# Mutational analysis of a minibinder against an F420-dependent oxidoreductase

The surface covered by the binder comprised a largely hydrophobic helix, neighbouring strands and loops, and the start of a second, basic helix. It belonged to a PPOX class F420-dependent oxidoreductase from a Ktedonobacteraceae bacterium, and the binder was a three-helix protein of 65 residues. All structures and binding effects described here were computed, not measured in a laboratory.

Target sequence: MSTQASPFGPLLKENYASLTTFRKNGDAVPTPMWFAEGNGIIYIYTGATSGKVKRIRNSGRVMLAPCTSGGKVTGVVVEGKARIISDQQEIALAEAALAKKYGIQRRILYLFRSIAKTFGRGAGDSAYLAIEA

Starting binder: MRRRARRRLRRIIRRAARIVRRVRREQRGGHYDYAELRREVRRRAAREGNPLLYKAALFLLQFFD

Computed backbone of the complex, before any changes:
């Protein structure tokens, strides 16, 4: 039972999640994120050179909570483990989940592709995160 | 036709990125406050009169953070 039995259950009903990642010194860094769920896994699309990806490379420990679009936490915090997705088929699953949740699939895909083309190699590189409880 | 639409979207994204980078630079030295950054990004994007610019800028704010 994916959504109802998931430790992320209440979160799955929400549009935004506050993703908290941690600096080496333990400082918590929350970022409001779009997210989607597939088979109990939370997927997030972000910049490969972002601070959150750097922090996750150091430690996969994360926290997720529902939030407003501005980042105000509105519900229960769930701990999780984050990893950067390298498998192409899993990337496709993450893309599909995000596109399904956030409206017209075509519009979301154009946004992701335009970011990649606008920034080119390096600064525009993207990453997908998979988060499990 | 599709080529023109893609160029227009890329221009919007570049402009949005410029807004985001500038706002983040101006907030340097303070602790991260996404709500304040979002409010400032909204203000600057609204001066352009392009709702797609605002949406792009908000997305890029979280994308690079």
């Amino acid at each position: 039972m994916s959504t109802q039995a998931s430790p992320f259950g209440p979160l799955l009903k929400e549009n935004y999640a506050s993703l908290t990642t941690f600096r080496k010194n333990g400082d918590a860094v929350p970022t409001p994120m779009w997210f989607a769920e597939g088979n109990g896994i939370i997927y997030i699309y972000t910049g490969a050179t972002s601070g959150k990806v750097k922090r996750i490379r150091n430690s996969g420990r994360v926290m997720l909570a529902p939030c407003t679009s501005g980042g105000k936490v509105t519900g229960v915090v769930v701990e999780g483990k984050a990893r950067i997705i390298s498998d192409q088929q899993e990337i496709a699953l993450a893309e599909a989940a995000l596109a399904k949740k956030y409206g017209i699939q075509r519009r979301i895909l154009y946004l992701f592709r335009s970011i990649a083309k606008t920034f080119g190699r390096g600064a525009g590189d993207s990453a997908y995160l998979a988060i499990e409880a | 036709m599709r080529r023109r639409a893609r160029r227009r979207l890329r221009r919007i994204i570049r402009r949005a990125a410029r807004i985001v980078r500038r706002v983040r630079r101006e907030q340097r030295g303070g602790h991260y406050d996404y709500a304040e950054l979002r409010r400032e990004v909204r203000r600057r994007a609204a001066r352009e009169g392009n709702p797609l610019l605002y949406k792009a800028a908000l997305f890029l704010l979280q994308f690079f953070d």

Initially, binder helix 1 lay along the target helix spanning Tyr110 to Phe119, while helix 3 reached the target strand at Tyr45 to Gly47. Each design was made from, and compared with, the best so far, termed the reference.

## 1. Ile13Thr/Phe63Trp

The binder with Ile13Thr/Phe63Trp was predicted to bind far more avidly than the starting sequence. In helix 3, Trp63 still lay against target Tyr45, Thr46, Gly47 and Ser126, exchanged Ile115 for Arg113, and donated a hydrogen bond to the Ala123 backbone, which a phenyl ring cannot do. In helix 1, Thr13 kept target Ile115 and Phe119 but lost Ser114 and Thr118. The indole plausibly helped, although the pose shifted and neither mutation was tested alone. Both were carried forward.

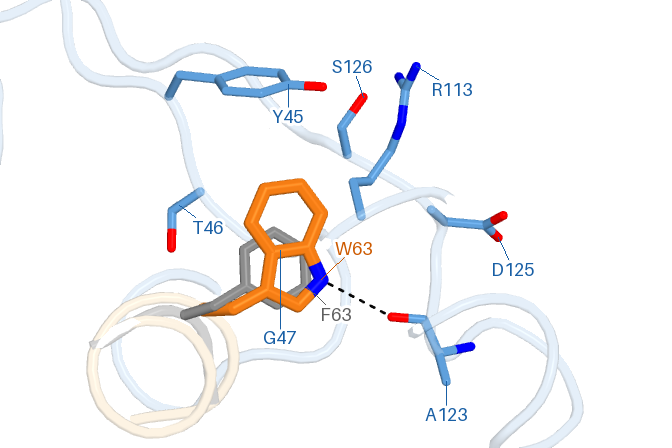
Phe63Trp (old side chain gray, new orange) among target residues (blue) including Tyr45, Arg113, Ala123 and Ser126. Each close-up shows one of several predicted models, with close polar atoms joined by dashes; the text follows the consensus of the predictions, so the two can differ.

## 2. Arg14Gln/Phe59Trp

In silico, Arg14Gln/Phe59Trp lowered affinity. Binder Arg14 had hydrogen-bonded to target Thr118, whereas the shorter glutamine only rested on Ile115. In helix 3, Trp59 retained target Leu109, Phe112 and Arg113 but lost Ala116, so the larger ring found no new partner. Neither mutation was kept.

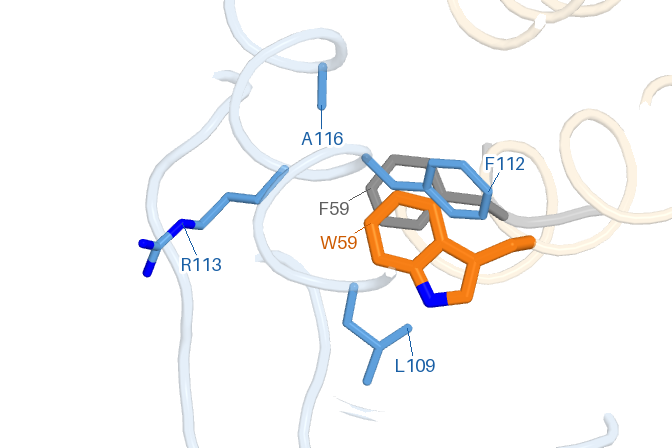
Phe59Trp beside target Leu109, Phe112, Arg113 and Ala116.

## 3. Thr13Leu/Asp65Leu

Bearing Thr13Leu/Asp65Leu, the binder was predicted to bind more strongly, and became the reference. Leu13 added target Phe112 to Ile115 and Phe119, a nonpolar patch that probably suited leucine better than threonine. Terminal Leu65 preserved the backbone hydrogen bonds to target Gly51, Lys52 and Arg55, which thus needed no acidic side chain. Binder Tyr32 also gained hydrogen bonds to target Pro30 and Thr31.

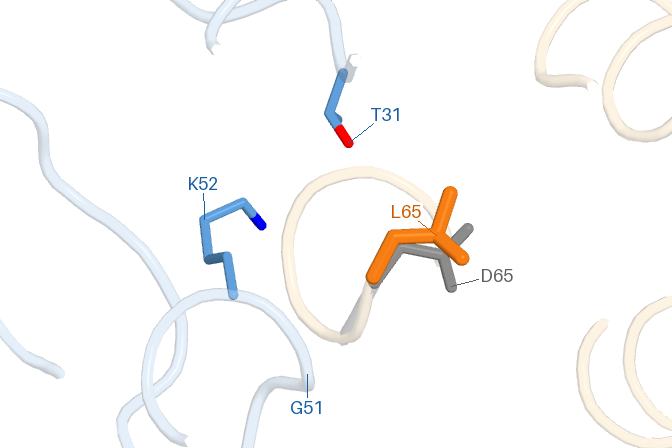
Asp65Leu beside target Thr31, Gly51 and Lys52.

## 4. Glu40Gln/Gln62Arg

The Glu40Gln/Gln62Arg variant's modelled grip was tighter than before. Binder position 40, in helix 2, made no persistent contact in either form. In helix 3, Arg62 gave up target Met33 and Thr46 for Thr31, Pro32 and a hydrogen bond to the Ser69 backbone, suggesting that a long donor suited this site. Both mutations entered the reference.

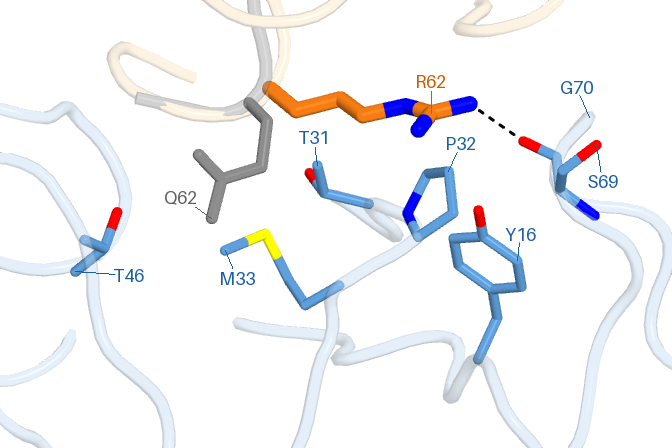
Gln62Arg with target Thr31, Pro32, Met33 and Ser69.

## 5. His31Asp/Leu60Phe

With His31Asp/Leu60Phe, the binder was expected to bind far less readily, and the pair was discarded. Loop position 31 had no stable target partner before or after. In helix 3, Phe60 added target Phe112 and Ala116 to leucine's Ile115 and Phe119, but helix 1 lost contacts with target Ser114 and Thr118. The bulkier ring may have disturbed neighbouring packing.

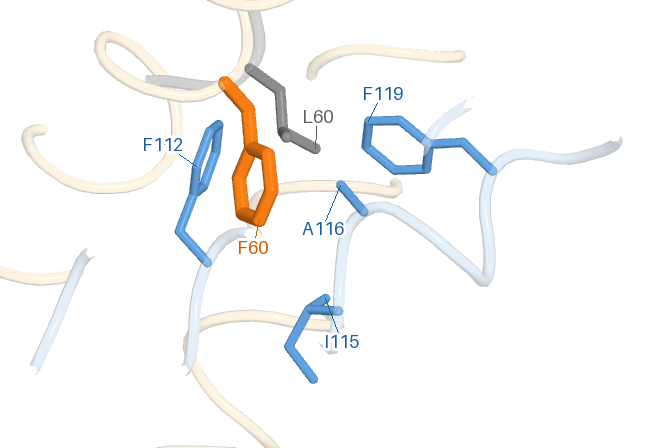
Leu60Phe against target Phe112, Ile115, Ala116 and Phe119.

## 6. Leu60Phe/Phe64Leu

The binder with Leu60Phe/Phe64Leu was predicted to bind less avidly than the reference, which was retained. Here Phe60 lost target Ile115 and touched only Phe119. Binder Leu64 kept its backbone bond to target Gly51 but moved from Ala123 to Phe119, which binder Leu13 no longer reached. These side chains may have competed for one surface.

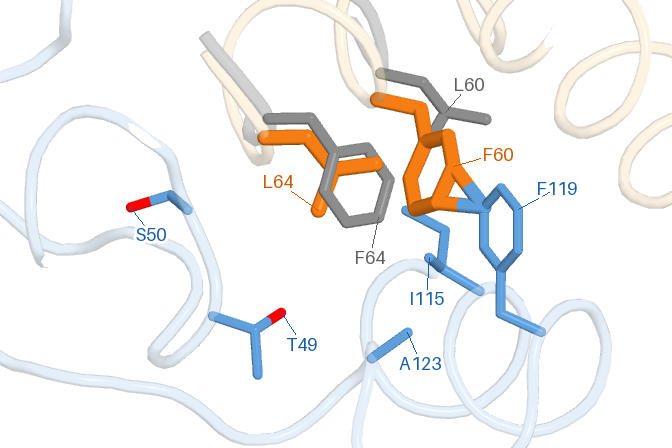
Leu60Phe/Phe64Leu near target Ile115, Phe119 and Ala123.

## 7. Ala35Glu/Phe59Met

Ala35Glu/Phe59Met reduced the computed affinity and was not adopted. Glu35, in helix 2, merely grazed target Gly70, where alanine had made no lasting contact. Met59 kept target Phe112 but traded Leu111 and Ile115 for Trp34; a flexible chain perhaps covered the target helix less well than a ring.

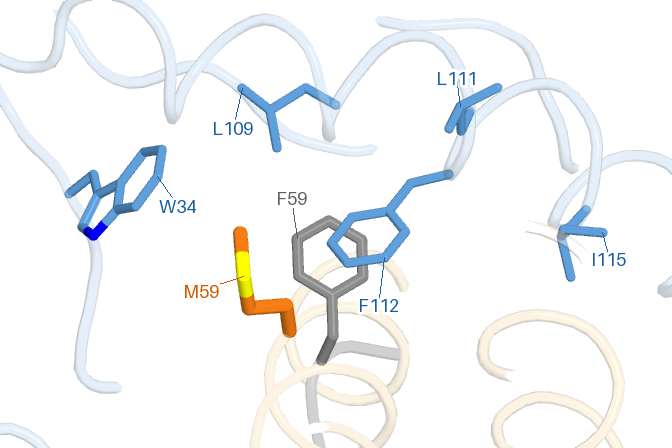
Phe59Met among target Trp34, Leu111, Phe112 and Ile115.

## 8. Arg10Trp/Tyr32Met

Carrying Arg10Trp/Tyr32Met, the binder bound far less strongly in the model, and the reference stood. Position 10, previously marginal, now rested on target Ile115. In the binder loop, Tyr32 had covered target Val29 and Pro30 and hydrogen-bonded to Thr31 and the Pro30 backbone. Methionine, lacking both ring and hydroxyl, kept none of this, a likely source of the decline.

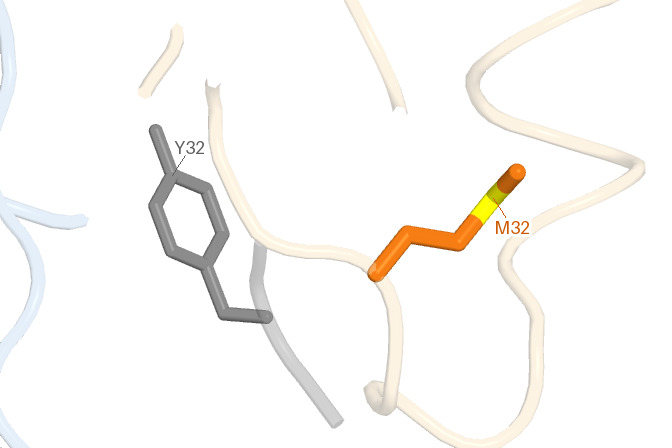
Tyr32Met, with the old binder overlaid on the new pose and no target residue close enough to draw.

## 9. Arg6Glu/His31Asp

The predicted grip of Arg6Glu/His31Asp was looser, and neither mutation was kept. Neither position engaged the target steadily before or after, so direct contacts did not explain the result. Helix 1 nevertheless rearranged: its Leu13 left target Ser114 and Phe119 for Phe112, while its Val20 and Arg21 reached target Phe119 and Thr118, respectively.

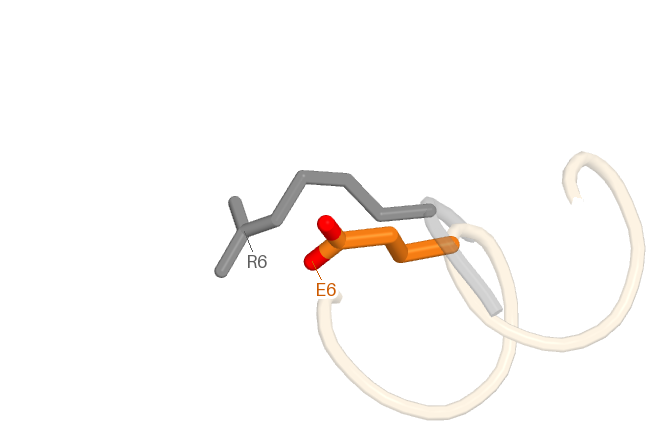
Arg6Glu, with the old binder overlaid on the new pose and no target residue within drawing range.

## 10. Arg6Glu/Phe59Met

With Arg6Glu/Phe59Met, the binder was expected to bind less readily, leaving the reference unchanged. Glu6 now touched target Leu111, while Met59 again exchanged target Leu111 and Ile115 for Trp34. Helix 1 rearranged as in design 9, so that movement did not require methionine.

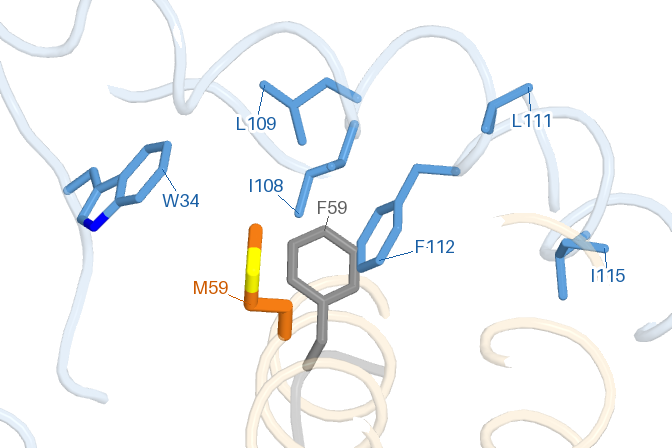
Phe59Met with target Trp34, Ile108, Leu109, Leu111, Phe112 and Ile115.

## 11. Ala35Glu/Leu60Phe

The binder with Ala35Glu/Leu60Phe was predicted to bind less avidly and was set aside. Glu35 only brushed target Gly70 to Lys72, and Phe60 abandoned target Ile115 and Phe119 for Ala116. Phenylalanine had now sat differently in three unfavourable designs, suggesting a poor fit, although it always had an accompanying mutation.

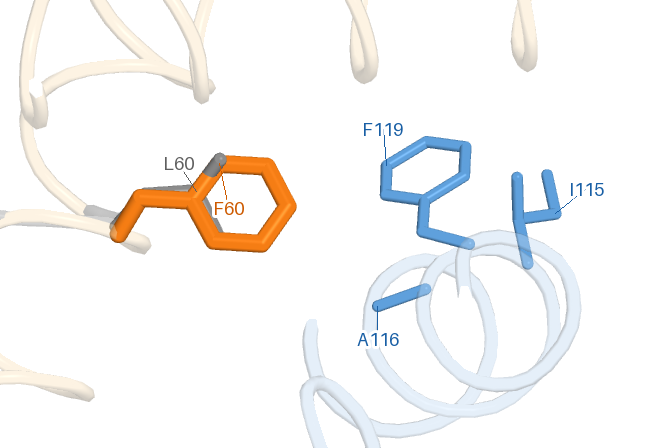
Leu60Phe beside target Ile115, Ala116 and Phe119.

## 12. Phe59Met/Trp63Glu

In silico, Phe59Met/Trp63Glu lowered affinity sharply and was rejected. Glu63 kept the backbone bonds to target Thr46 and Gly47 and formed a salt bridge with Arg113, but lost the indole's packing against the strands and Phe112. Met59 held target Phe112 and swapped Leu111 and Ile115 for Leu109. The decline exceeded those of the earlier Met59 designs, suggesting that an ion pair could not replace the aromatic surface.

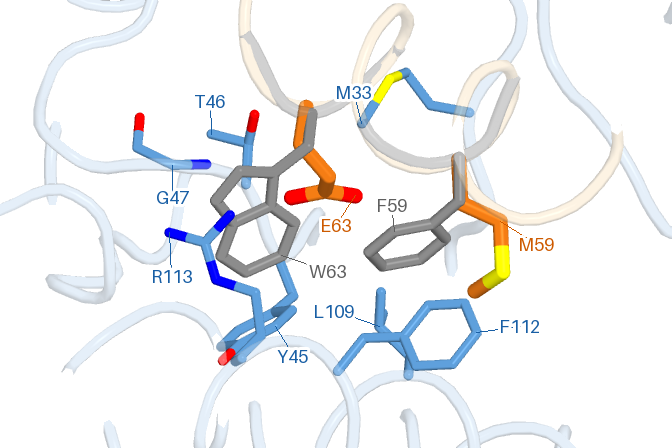
Phe59Met/Trp63Glu among target Tyr45, Thr46, Gly47, Leu109, Phe112 and Arg113.

## 13. Arg14Tyr/Arg38Asn

Bearing Arg14Tyr/Arg38Asn, the binder was modelled as binding less strongly, and neither mutation was retained. Tyr14 lay on target Ile115 instead of Thr118, and helix 1 rearranged as in design 9. In helix 2, Asn38 replaced packing against target Gly70 with a hydrogen bond to its backbone. Either exchange could have been responsible.

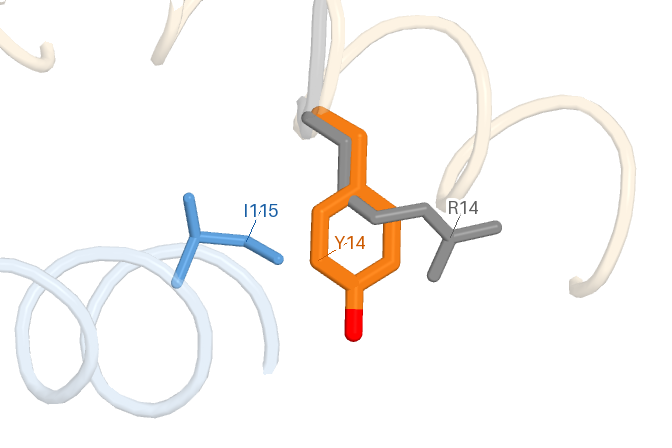
Arg14Tyr beside target Ile115, with the old binder overlaid on the new pose.

## 14. Tyr32Pro/Tyr34Phe

The Tyr32Pro/Tyr34Phe variant's computed grip was far looser, and it was discarded. Phe34 preserved tyrosine's contacts with target Pro32 and Gly70. Binder Pro32, however, touched only target Val29, losing the hydrogen bonds to Pro30 and Thr31, and the pose shifted. Proline, which donates no hydrogen bond and constrains the backbone, was the likelier cause.

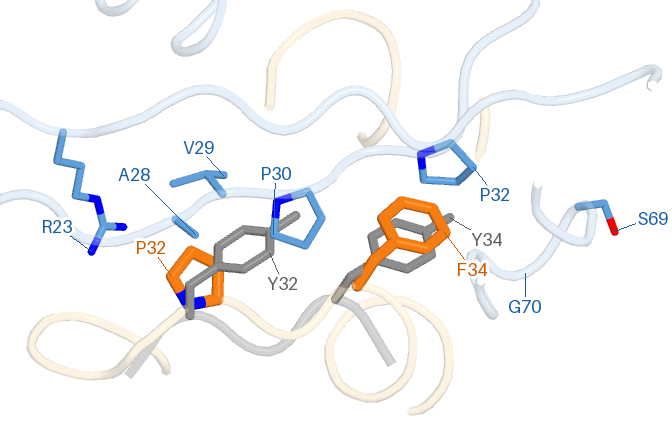
Tyr32Pro/Tyr34Phe near target Val29, Pro30, Pro32 and Gly70.

## 15. Tyr32Pro/Leu61Tyr

With Tyr32Pro/Leu61Tyr, the binder was expected to bind much less readily, so the reference remained. Tyr61 skimmed target Pro30 and Thr31, where leucine had made no stable contact. Binder Pro32 again kept only target Val29 in a shifted pose, strengthening the inference that Tyr32 anchored this edge.

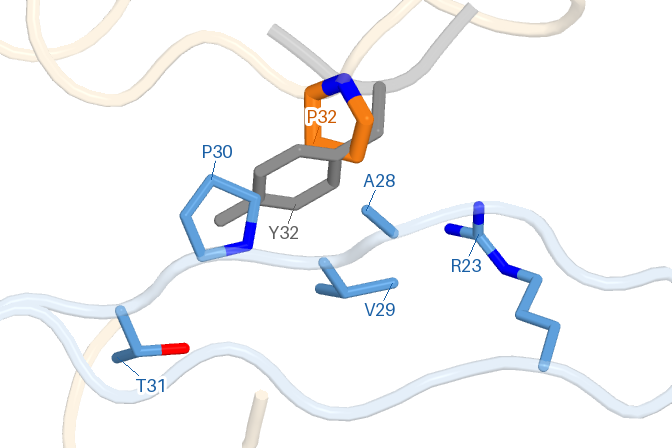
Tyr32Pro with target Arg23, Ala28, Val29, Pro30 and Thr31.

## 16. Tyr34Phe/Leu65Gly

The binder with Tyr34Phe/Leu65Gly was predicted to bind less avidly and was not kept. Phe34 again preserved its contacts. Gly65 maintained the terminal backbone bonds but lost leucine's packing against target Thr31, and binder Tyr32 lost its bond to target Pro30. Leucine may therefore have steadied this corner.

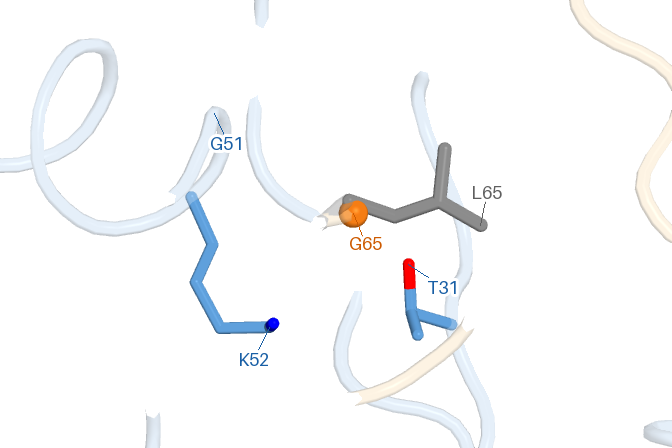
Leu65Gly beside target Thr31, Gly51 and Lys52.

## 17. Met1Asp/Leu65Lys

Met1Asp/Leu65Lys lowered the computed affinity and was not adopted. Asp1 lost methionine's contact with target Tyr110. Lys65 kept the backbone bonds but left target Thr31 and brought positive charge close to target Arg23, so lost packing and repulsion may both have contributed.

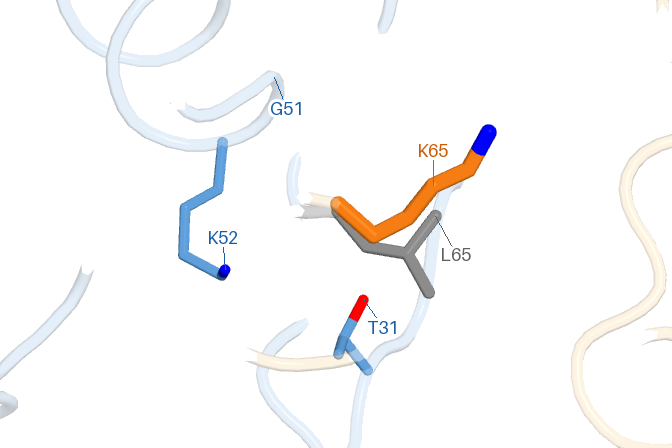
Leu65Lys beside target Thr31, Gly51 and Lys52.

## The final binder and the target's preferences

Design 4 was the best overall. It differed from the start by Ile13Leu/Glu40Gln/Gln62Arg/Phe63Trp/Asp65Leu and was predicted to bind far more strongly, through a confidently modelled interface.

Final binder: MRRRARRRLRRILRRAARIVRRVRREQRGGHYDYAELRRQVRRRAAREGNPLLYKAALFLLRWFL

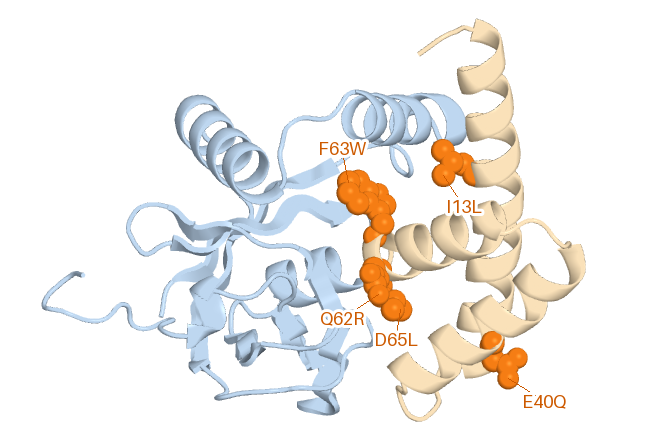
The final complex, with the target pale blue, the binder pale orange and side chains differing from the start as orange spheres.

The predictions favoured two aromatic anchors on the binder: Trp63 against target Tyr45 to Gly47, and Tyr32 packing and hydrogen-bonding along target Val29 to Thr31. The target's hydrophobic helix was best matched by binder Leu13, Phe59 and Leu60, with Arg14 alongside. They also favoured a long donor at binder position 62, reaching target Ser69, and leucine at 65, with its backbone bonded to target Gly51, Lys52 and Arg55.

Because mutations came in pairs, these individual preferences remained inferences. The predictions argued most strongly against removing either aromatic anchor. They also disfavoured designs with phenylalanine at binder position 60, methionine or tryptophan at 59, glycine or lysine at 65, or acidic residues at the peripheral positions 1, 6, 31 and 35.